The surface we are looking at is a helix with acidic residues in and around it, together with neighbouring strands and the tail end of the chain. It belongs to a bleomycin resistance protein from Alphaproteobacteria, and the binder covering it is a nanobody. Every structure and outcome here is computed, by comparing predicted interfaces, and none is measured.

Here is the target: MLISTCGILPVRDLDVTAEFYTKLGFKETGRWTGSGYLIMVMDTVEVHFAHNPENDPATSQCAIYIRTDDVDTLSAHIETLGIPAEGFPRFKPAEDKSWEMRELHLLDPDGNLLRIGQFM

And here is the starting nanobody: QVQLQESGGGLVQAGGSLRLSCAASGTIPNIRLMGWYRQAPGKQREWVAGILDDGRLAYADFVKGRFTISRDNAKNTVFLQMNSLKPEDTAVYYCNRHAKGQRYKEYPWGKGTQVTVSS

The predicted pose of the binder on its target:
């Protein structure tokens, strides 16, 4: 039986990443600066980050999908952070999708896509 | 069970103002978000504004600077002050309240209140 999975996302600066994900509600639970590794957790969701100083946000194809029980509350919280609609980072508030999910879309400063969705 | 009643809609000319109210009947425990939504004919319902449980206010980009969400201190009435109204704001306006443990399809939707903005 497989138990869980988590993303390992490339980032240029662990401090910038930790600050950004802390504002979203994640908490830092591990950091190995010499190995360039960071672990952030929110509720039961765990995401890892690997230092990659050559990462280019404009060409990133990295994405993770996160399920939530209340995407509108999270979307409203993120809205208060003032993240713009374009650039890196950028935020698109929750809206209904044709695949029976209500999703928000968030790009972090390194262009990693967080798709966060609630079953309709 | 929560029942929601929206009121305060009507017909107004472009540039005008309306104040919507949302009253709740019944018990409302552990509210995470109080929000306003709207739905124009043939379109999906879209989020407009919300009040988080810690009092922070959030607005959709298409209403920033024009709409203000608030609540009374008795905590059962939510308001939407709509200024500088445009014909594109014509829709049925709904309120909703997100409580801990509610599923999306179980959210209590009221009948809504019609807002019509003439050019």
């Amino acid at each position: 039986m497989l138990i869980s999975t988590c993303g390992i996302l490339p980032v240029r600066d662990l401090d910038v990443t930790a600050e950004f994900y802390t504002k979203l509600g994640f908490k830092e639970t591990g950091r190995w600066t010499g190995s360039g590794y960071l672990i952030m957790v929110m509720d039961t969701v765990e995401v890892h980050f690997a230092h990659n100083p050559e990462n280019d946000p404009a060409t990133s194809q990295c994405a993770i999908y996160i399920r939530t029980d209340d995407v509108d509350t999270l979307s409203a919280h993120i809205e208060t952070l003032g993240i713009p609609a374009e650039g890196f980072p950028r935020f698109k508030p929750a809206e209904d999708k044709s695949w029976e999910m209500r999703e928000l879309h968030l790009l972090d400063p390194d262009g990693n896509l967080l798709r966060i969705g609630q079953f309709m | 069970q929560v029942q929601l009643q929206e009121s305060g809609g009507g017909l107004v000319q472009a540039g005008g103002s309306l104040r919507l109210s949302c009253a709740a009947s019944g018990t409302i425990p552990n509210i995470r978000l109080m929000g306003w939504y709207r739905q124009a004919p043939g379109k999906q319902r879209e989020w407009v504004a919300g009040i988080l449980d810690d009092g922070r206010l959030a607005y959709a980009d298409f209403v920033k600077g024009r709409f203000t969400i608030s609540r009374d201190n008795a905590k059962n009435t939510v308001f939407l002050q709509m200024n500088s109204l445009k014909p594109e704001d014509t829709a049925v306006y709904y309120c909703n309240r997100h409580a801990k443990g509610q599923r999306y399809k179980e959210y209590p939707w009221g009948k809504g209140t019609q807002v019509t903005v003439s050019s």

Numbering runs sequentially along each chain, with no antibody scheme. At the outset, the binder's CDR1 meets target Asp69, Asp70 and the start of the helix, CDR2 lies along the helix from Ala76 to Thr80, and CDR3 reaches across to the strands. Each mutant is compared with the parent, meaning the best design so far.

We begin in CDR3 with p.Tyr104Pro and p.Tyr107Arg, and in predicted binding the advantage goes to the mutant. Proline gives up the tyrosine's hydrogen bond to target Asp96 but still rests against Arg102, Gln118 and Met120. At binder position 107, a tyrosine that only grazed the target becomes an arginine in a salt bridge with Asp72, although it sits near the like charge of target Arg102.

The surroundings shift too. Binder Gly101 gains a backbone-to-backbone hydrogen bond with target Asp69, Arg103 settles against Met120, and Lys105 pairs with Glu100. Meanwhile binder Tyr37 and His98 lose their hydrogen bonds to the target, and Leu33 slips off Thr73. Proline may stiffen the loop while arginine anchors it, but we cannot divide the credit. Both edits go into the new parent.

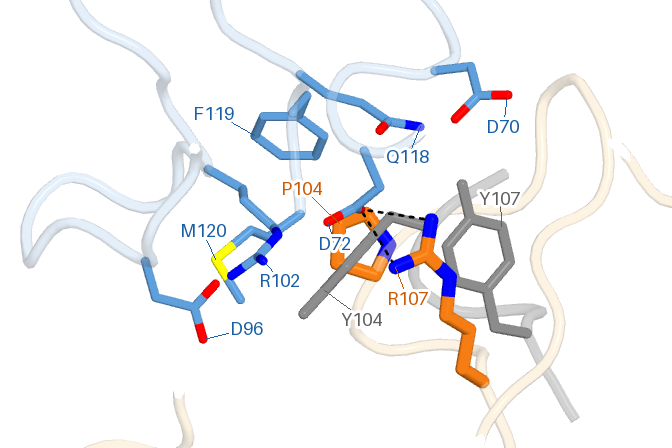
The edits p.Tyr104Pro and p.Tyr107Arg near target Asp72, Asp96, Arg102, Gln118 and Met120, with old side chains gray, new ones orange and target residues blue. Throughout, dashed lines are the polar contacts of just the one model drawn; the text goes by what most predictions agree on, which may be fewer bonds.

With p.Arg56Tyr and p.Tyr59Asn in CDR2, predicted affinity falls sharply. The parent's Arg56 hydrogen-bonds to target His77 and Thr80, while its Tyr59 just brushes Glu79. The mutant cannot be placed with confidence, so we have no new contacts to read. Losing the arginine's long, flexible hydrogen-bond donor is a plausible cause, and we keep the parent.

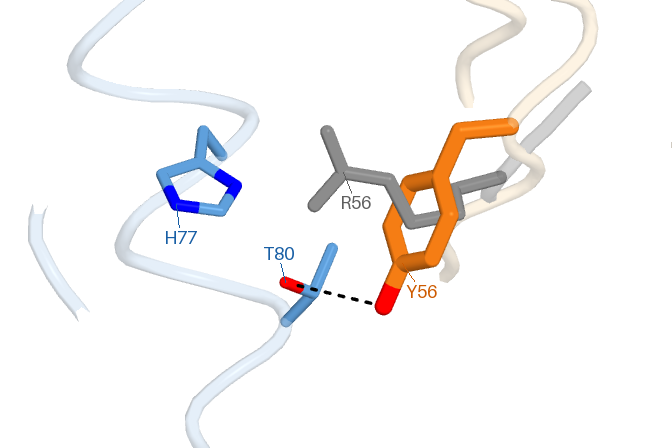
The edit p.Arg56Tyr beside target His77 and Thr80.

We try p.Arg56Tyr with p.Pro104Gln, and modelled binding drops steeply. The nanobody lands in a different pose. Its Tyr56 lies against target Val16, Pro89 and Pro109, and its Gln104 against His51. These edits disturb both the helix contact and the strand contact, which may be why the original arrangement is lost.

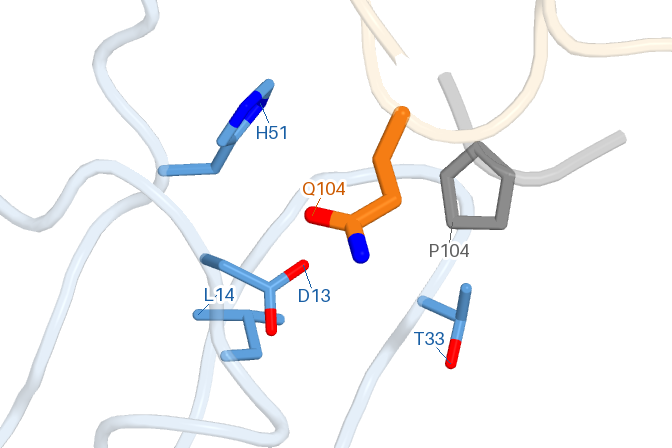
The edit p.Pro104Gln, with the old binder laid onto the new pose, near target Asp13, Leu14, Thr33 and His51.

After p.Tyr59His and p.Gly101Pro, the binder is expected to hold far more loosely. No reliable pose emerges. Binder Tyr59 has little contact to lose, but Gly101 bonds to the backbone of target Asp69. Proline has no amide hydrogen to donate and cannot take many of glycine's conformations, so it is the likelier culprit.

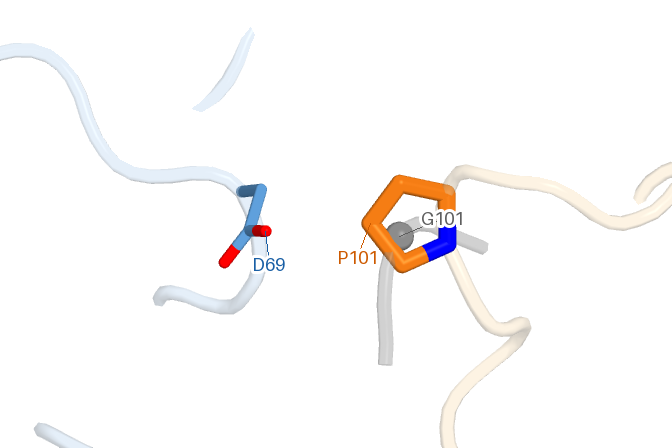
The edit p.Gly101Pro, overlaid on the parent's pose, beside target Asp69.

Set p.Leu52Val and p.Pro104Gln against the parent, and the predicted advantage is the parent's by a wide margin. In CDR2, Leu52 rests on target Ala76, which the shorter valine may struggle to reach. Glutamine replaces the compact ring lying against target Arg102, Gln118 and Met120 with a flexible polar chain. With the mutant's placement uncertain, either could be responsible.

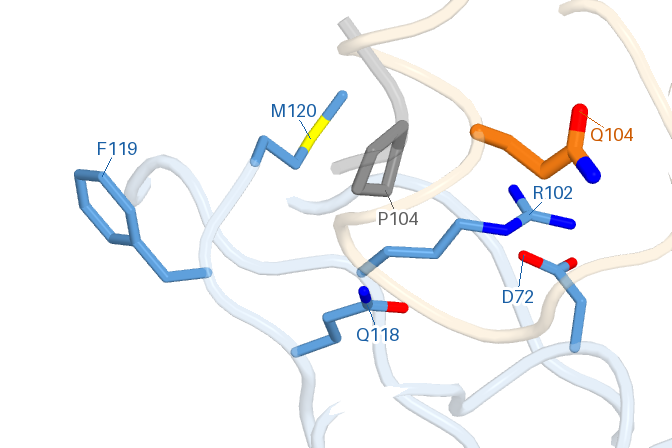
The edit p.Pro104Gln, overlaid on the parent's pose, near target Arg102, Gln118 and Met120.

For the mutant carrying p.Arg103Gly and p.Pro104Tyr, computed affinity falls a long way. The parent's Arg103 lies against target Met120 and hydrogen-bonds to its backbone, and glycine has no side chain for either job. Tyrosine at 104 was workable in the starting design, but exchanging proline and adding a neighbouring glycine may leave CDR3 too floppy. There is no dependable pose to check this against.

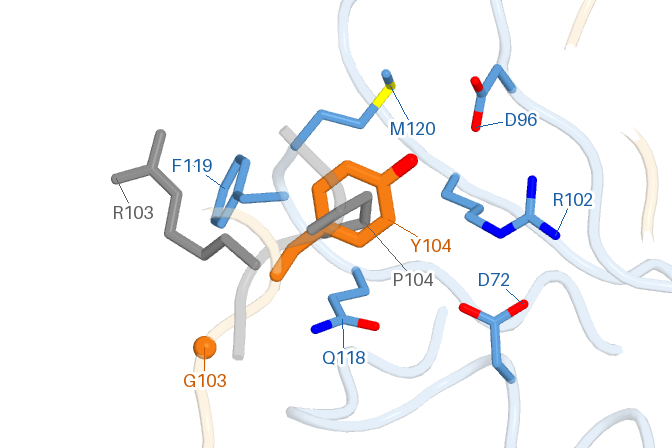
The edits p.Arg103Gly and p.Pro104Tyr near target Asp96, Arg102, Gln118 and Met120.

Next come p.Arg56Lys and p.Lys105Asn, and predicted binding drops. Lysine keeps the charge at binder position 56, yet it only skims target Thr80, and the hydrogen bonds to His77 and Thr80 are gone. Asn105 stays against target Met120 but, being neutral, loses the salt bridge to Glu100. Binder Arg32 also loses its bridge to Asp70. Charge alone seems not to reproduce the contacts of Arg56, though the cost may be shared between the edits. The parent stays.

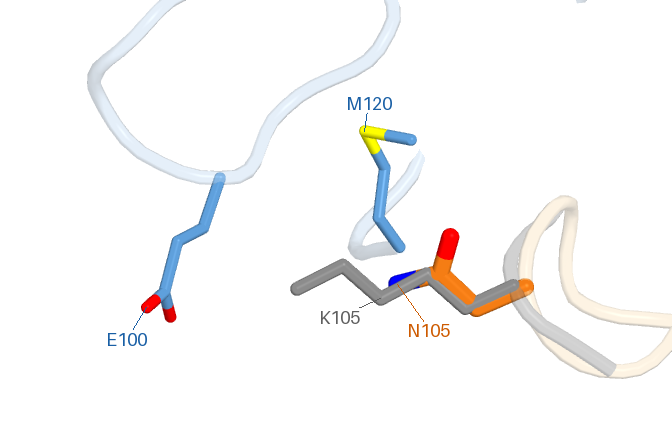
The edit p.Lys105Asn beside target Glu100 and Met120.

After p.Lys100Arg and p.Gln102Ile in CDR3, the binder is predicted to bind tighter. Where lysine simply lay against target Asp69, arginine also forms a salt bridge, as suits a broad guanidinium group facing a carboxylate. Ile102 keeps the hydrogen bond to target Gln118, which comes from the binder's backbone, and binder Leu33 regains Thr73. The new bridge is the visible explanation, but isoleucine could also be shaping the loop. We carry both edits forward as the new parent.

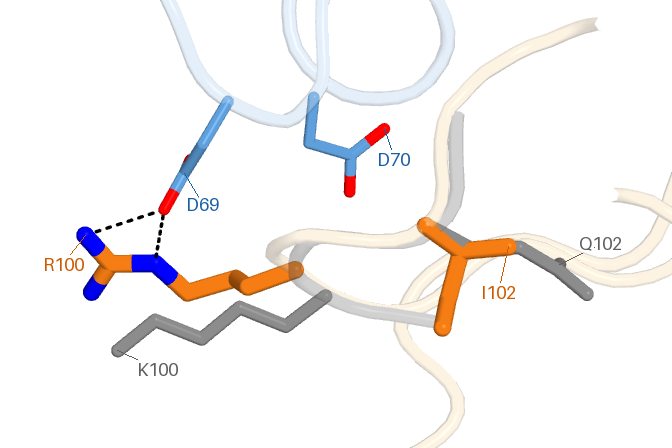
The edits p.Lys100Arg and p.Gln102Ile near target Asp69 and Asp70.

Compare p.Leu33Phe and p.Arg100Thr with this parent, and the modelled advantage lies heavily with the parent. In CDR1, Leu33 fits against target Asp72, Thr73 and Ala76, where a phenyl ring may be too bulky. Threonine cannot make the salt bridge to target Asp69. The mutant has no trustworthy pose, so these remain inferences.

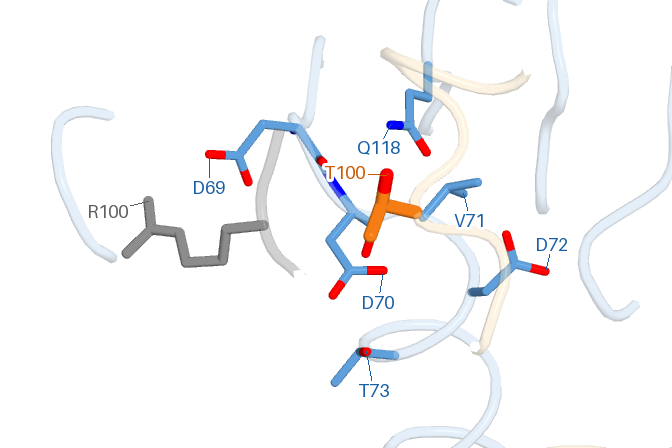
The edit p.Arg100Thr, overlaid on the parent's pose, near target Asp69, Asp70 and Asp72.

With p.Leu33Ile and p.Arg100Tyr, expected affinity falls sharply, and the placement is again uncertain. Isoleucine is the size of leucine but branches nearer the backbone, which could spoil the fit on the target helix. Tyrosine, like threonine, takes away the positive charge facing target Asp69, a loss that could explain both results.

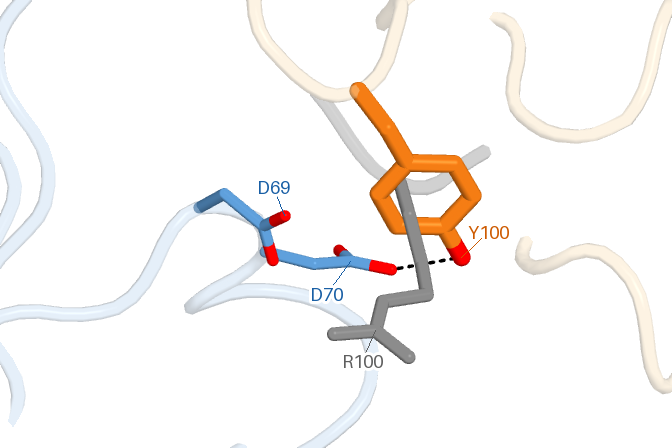
The edit p.Arg100Tyr beside target Asp69 and Asp70.

We try p.Leu52His with p.Lys105Val, and computed binding drops a great deal. In this parent, Leu52 touches target Ala76 and His77, a spot that may not suit a polar ring. Valine cannot pair with target Glu100 as Lys105 does. No convincing pose appears, and we cannot separate these effects.

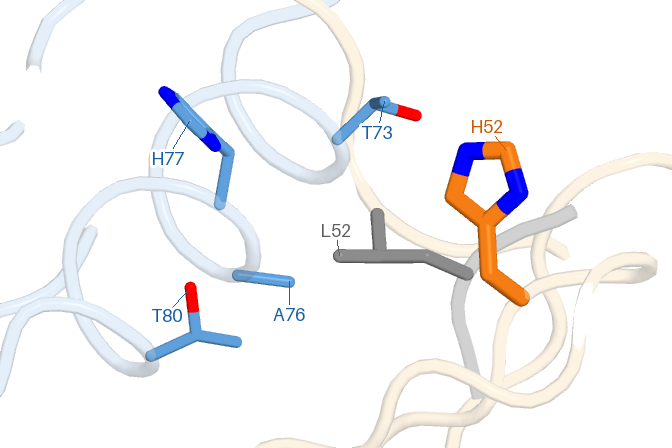
The edit p.Leu52His, overlaid on the parent's pose, near target Thr73, Ala76, His77 and Thr80.

After p.Tyr59Ser and p.Ala99Ser, the binder is predicted to bind about as before. Binder position 59 only grazes target Glu79, and position 99, in CDR3, only grazes Asp69 and Asp70, with or without the edits. These side chains appear to carry little of the interface. With nothing clearly gained, we keep the parent.

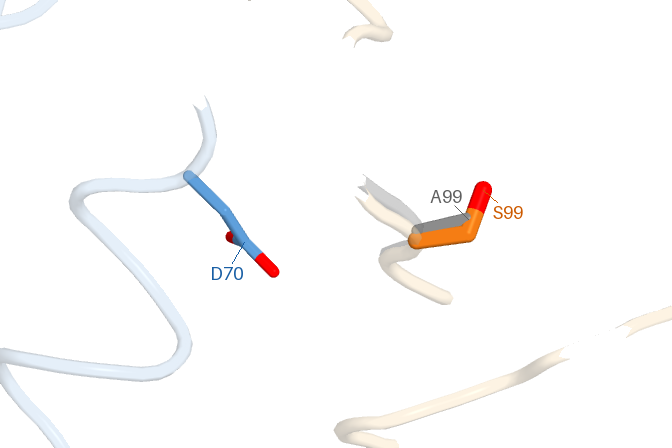
The edit p.Ala99Ser beside target Asp70.

Put p.Arg56Lys and p.Ile102Tyr up against the parent, and predicted binding strongly favors the parent. We have already seen lysine miss the hydrogen bonds to target His77 and Thr80. Binder Ile102 holds target Gln118 through its backbone, which tyrosine could also do in principle. With no settled pose, the contacts do not explain why this loss is so large.

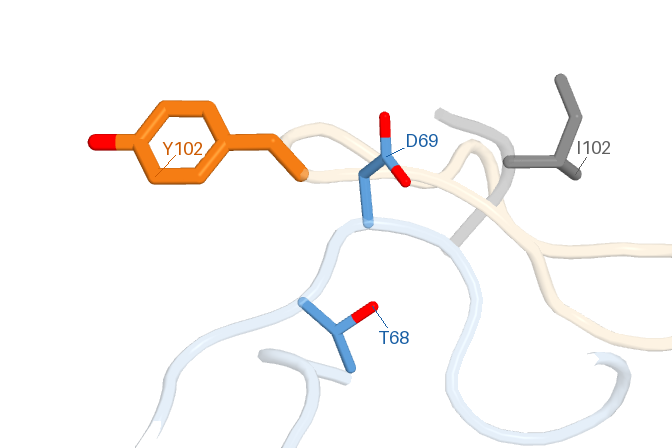
The edit p.Ile102Tyr, overlaid on the parent's pose, near target Thr68 and Asp69.

For p.Ala58Phe with p.Ile102Arg, modelled affinity falls steeply. In CDR2, the small Ala58 sits against target Ala76 and Glu79, probably with no room for a ring. The new arginine adds charge to an already basic CDR3 and may disturb its shape. The mutant finds no reliable placement to tell us which matters.

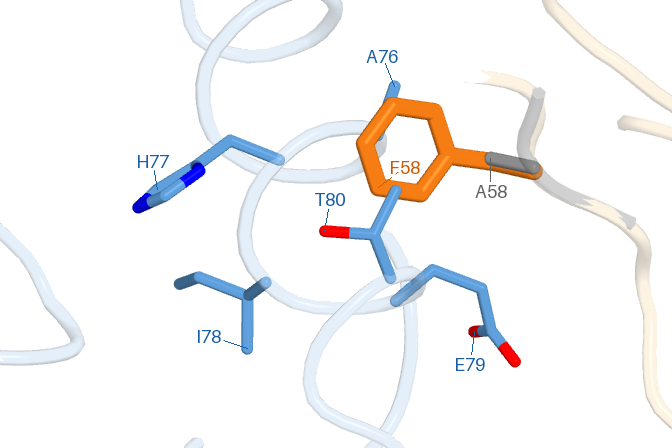
The edit p.Ala58Phe, overlaid on the parent's pose, along the target helix from Ala76 to Thr80.

Now we try p.Leu57Ser and p.Pro104Val, and predicted binding drops far below the parent's. Binder Leu57 hardly meets target Thr80, though it may support CDR2 itself. Valine is nonpolar and close to proline in size, so it might cover target Arg102, Gln118 and Met120, but it lacks the ring that restrains the backbone. The pose is uncertain, leaving lost rigidity as one possible reason.

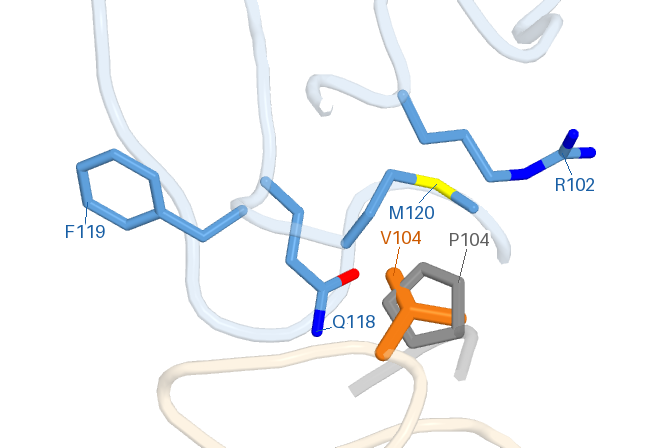
The edit p.Pro104Val near target Arg102, Gln118, Phe119 and Met120.

After p.Arg56Lys and p.Arg107Gly, the binder likely binds much more loosely, according to the prediction. Glycine removes the side chain that bridges to target Asp72, while lysine again replaces the arginine holding His77 and Thr80. Any relief from repulsion by target Arg102 apparently fails to compensate, and no credible pose is found.

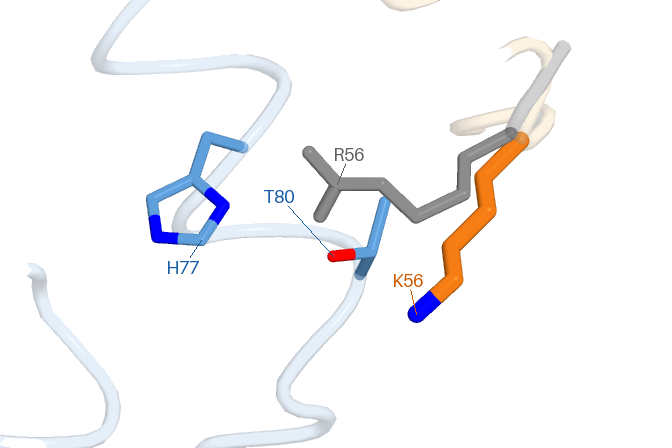
The edit p.Arg56Lys, overlaid on the parent's pose, beside target His77 and Thr80.

That leaves the best design as the one carrying p.Lys100Arg, p.Gln102Ile, p.Tyr104Pro and p.Tyr107Arg, all in CDR3. Its predicted binding is far better than the starting nanobody's, and its modelled interface is moderately confident.

Here is its sequence: QVQLQESGGGLVQAGGSLRLSCAASGTIPNIRLMGWYRQAPGKQREWVAGILDDGRLAYADFVKGRFTISRDNAKNTVFLQMNSLKPEDTAVYYCNRHARGIRPKERPWGKGTQVTVSS

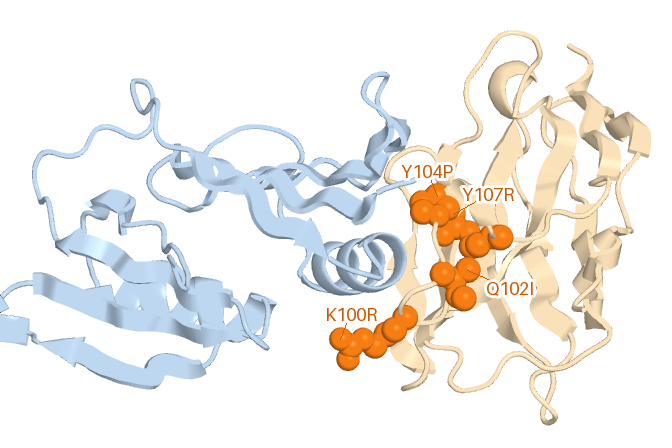
The whole final complex, with the target pale blue, the binder pale orange and the side chains that differ from the start as orange spheres.

So what does this target want? The predictions favor positive side chains facing its acidic residues: binder Arg100 at Asp69, Arg32 at Asp70, Arg107 at Asp72, Lys105 at Glu100 and the framework's Lys64 at Glu79. Along the helix, they favor leucines at binder positions 33 and 52, a small residue at 58, and arginine at 56 to hydrogen-bond with His77 and Thr80. In CDR3, they favor Gly101 and Ile102 making backbone hydrogen bonds to target Asp69 and Gln118, with Arg103 and Pro104 lying against Met120. Binder positions 59 and 99 accept serine.

The things to avoid, on these predictions, are replacing Arg56, even with lysine, removing the charges that face the target's carboxylates, crowding the helix with rings, and disturbing the glycine and proline that probably shape CDR3. Because the edits always come in pairs, each of these preferences is an inference about a position that is never tested alone.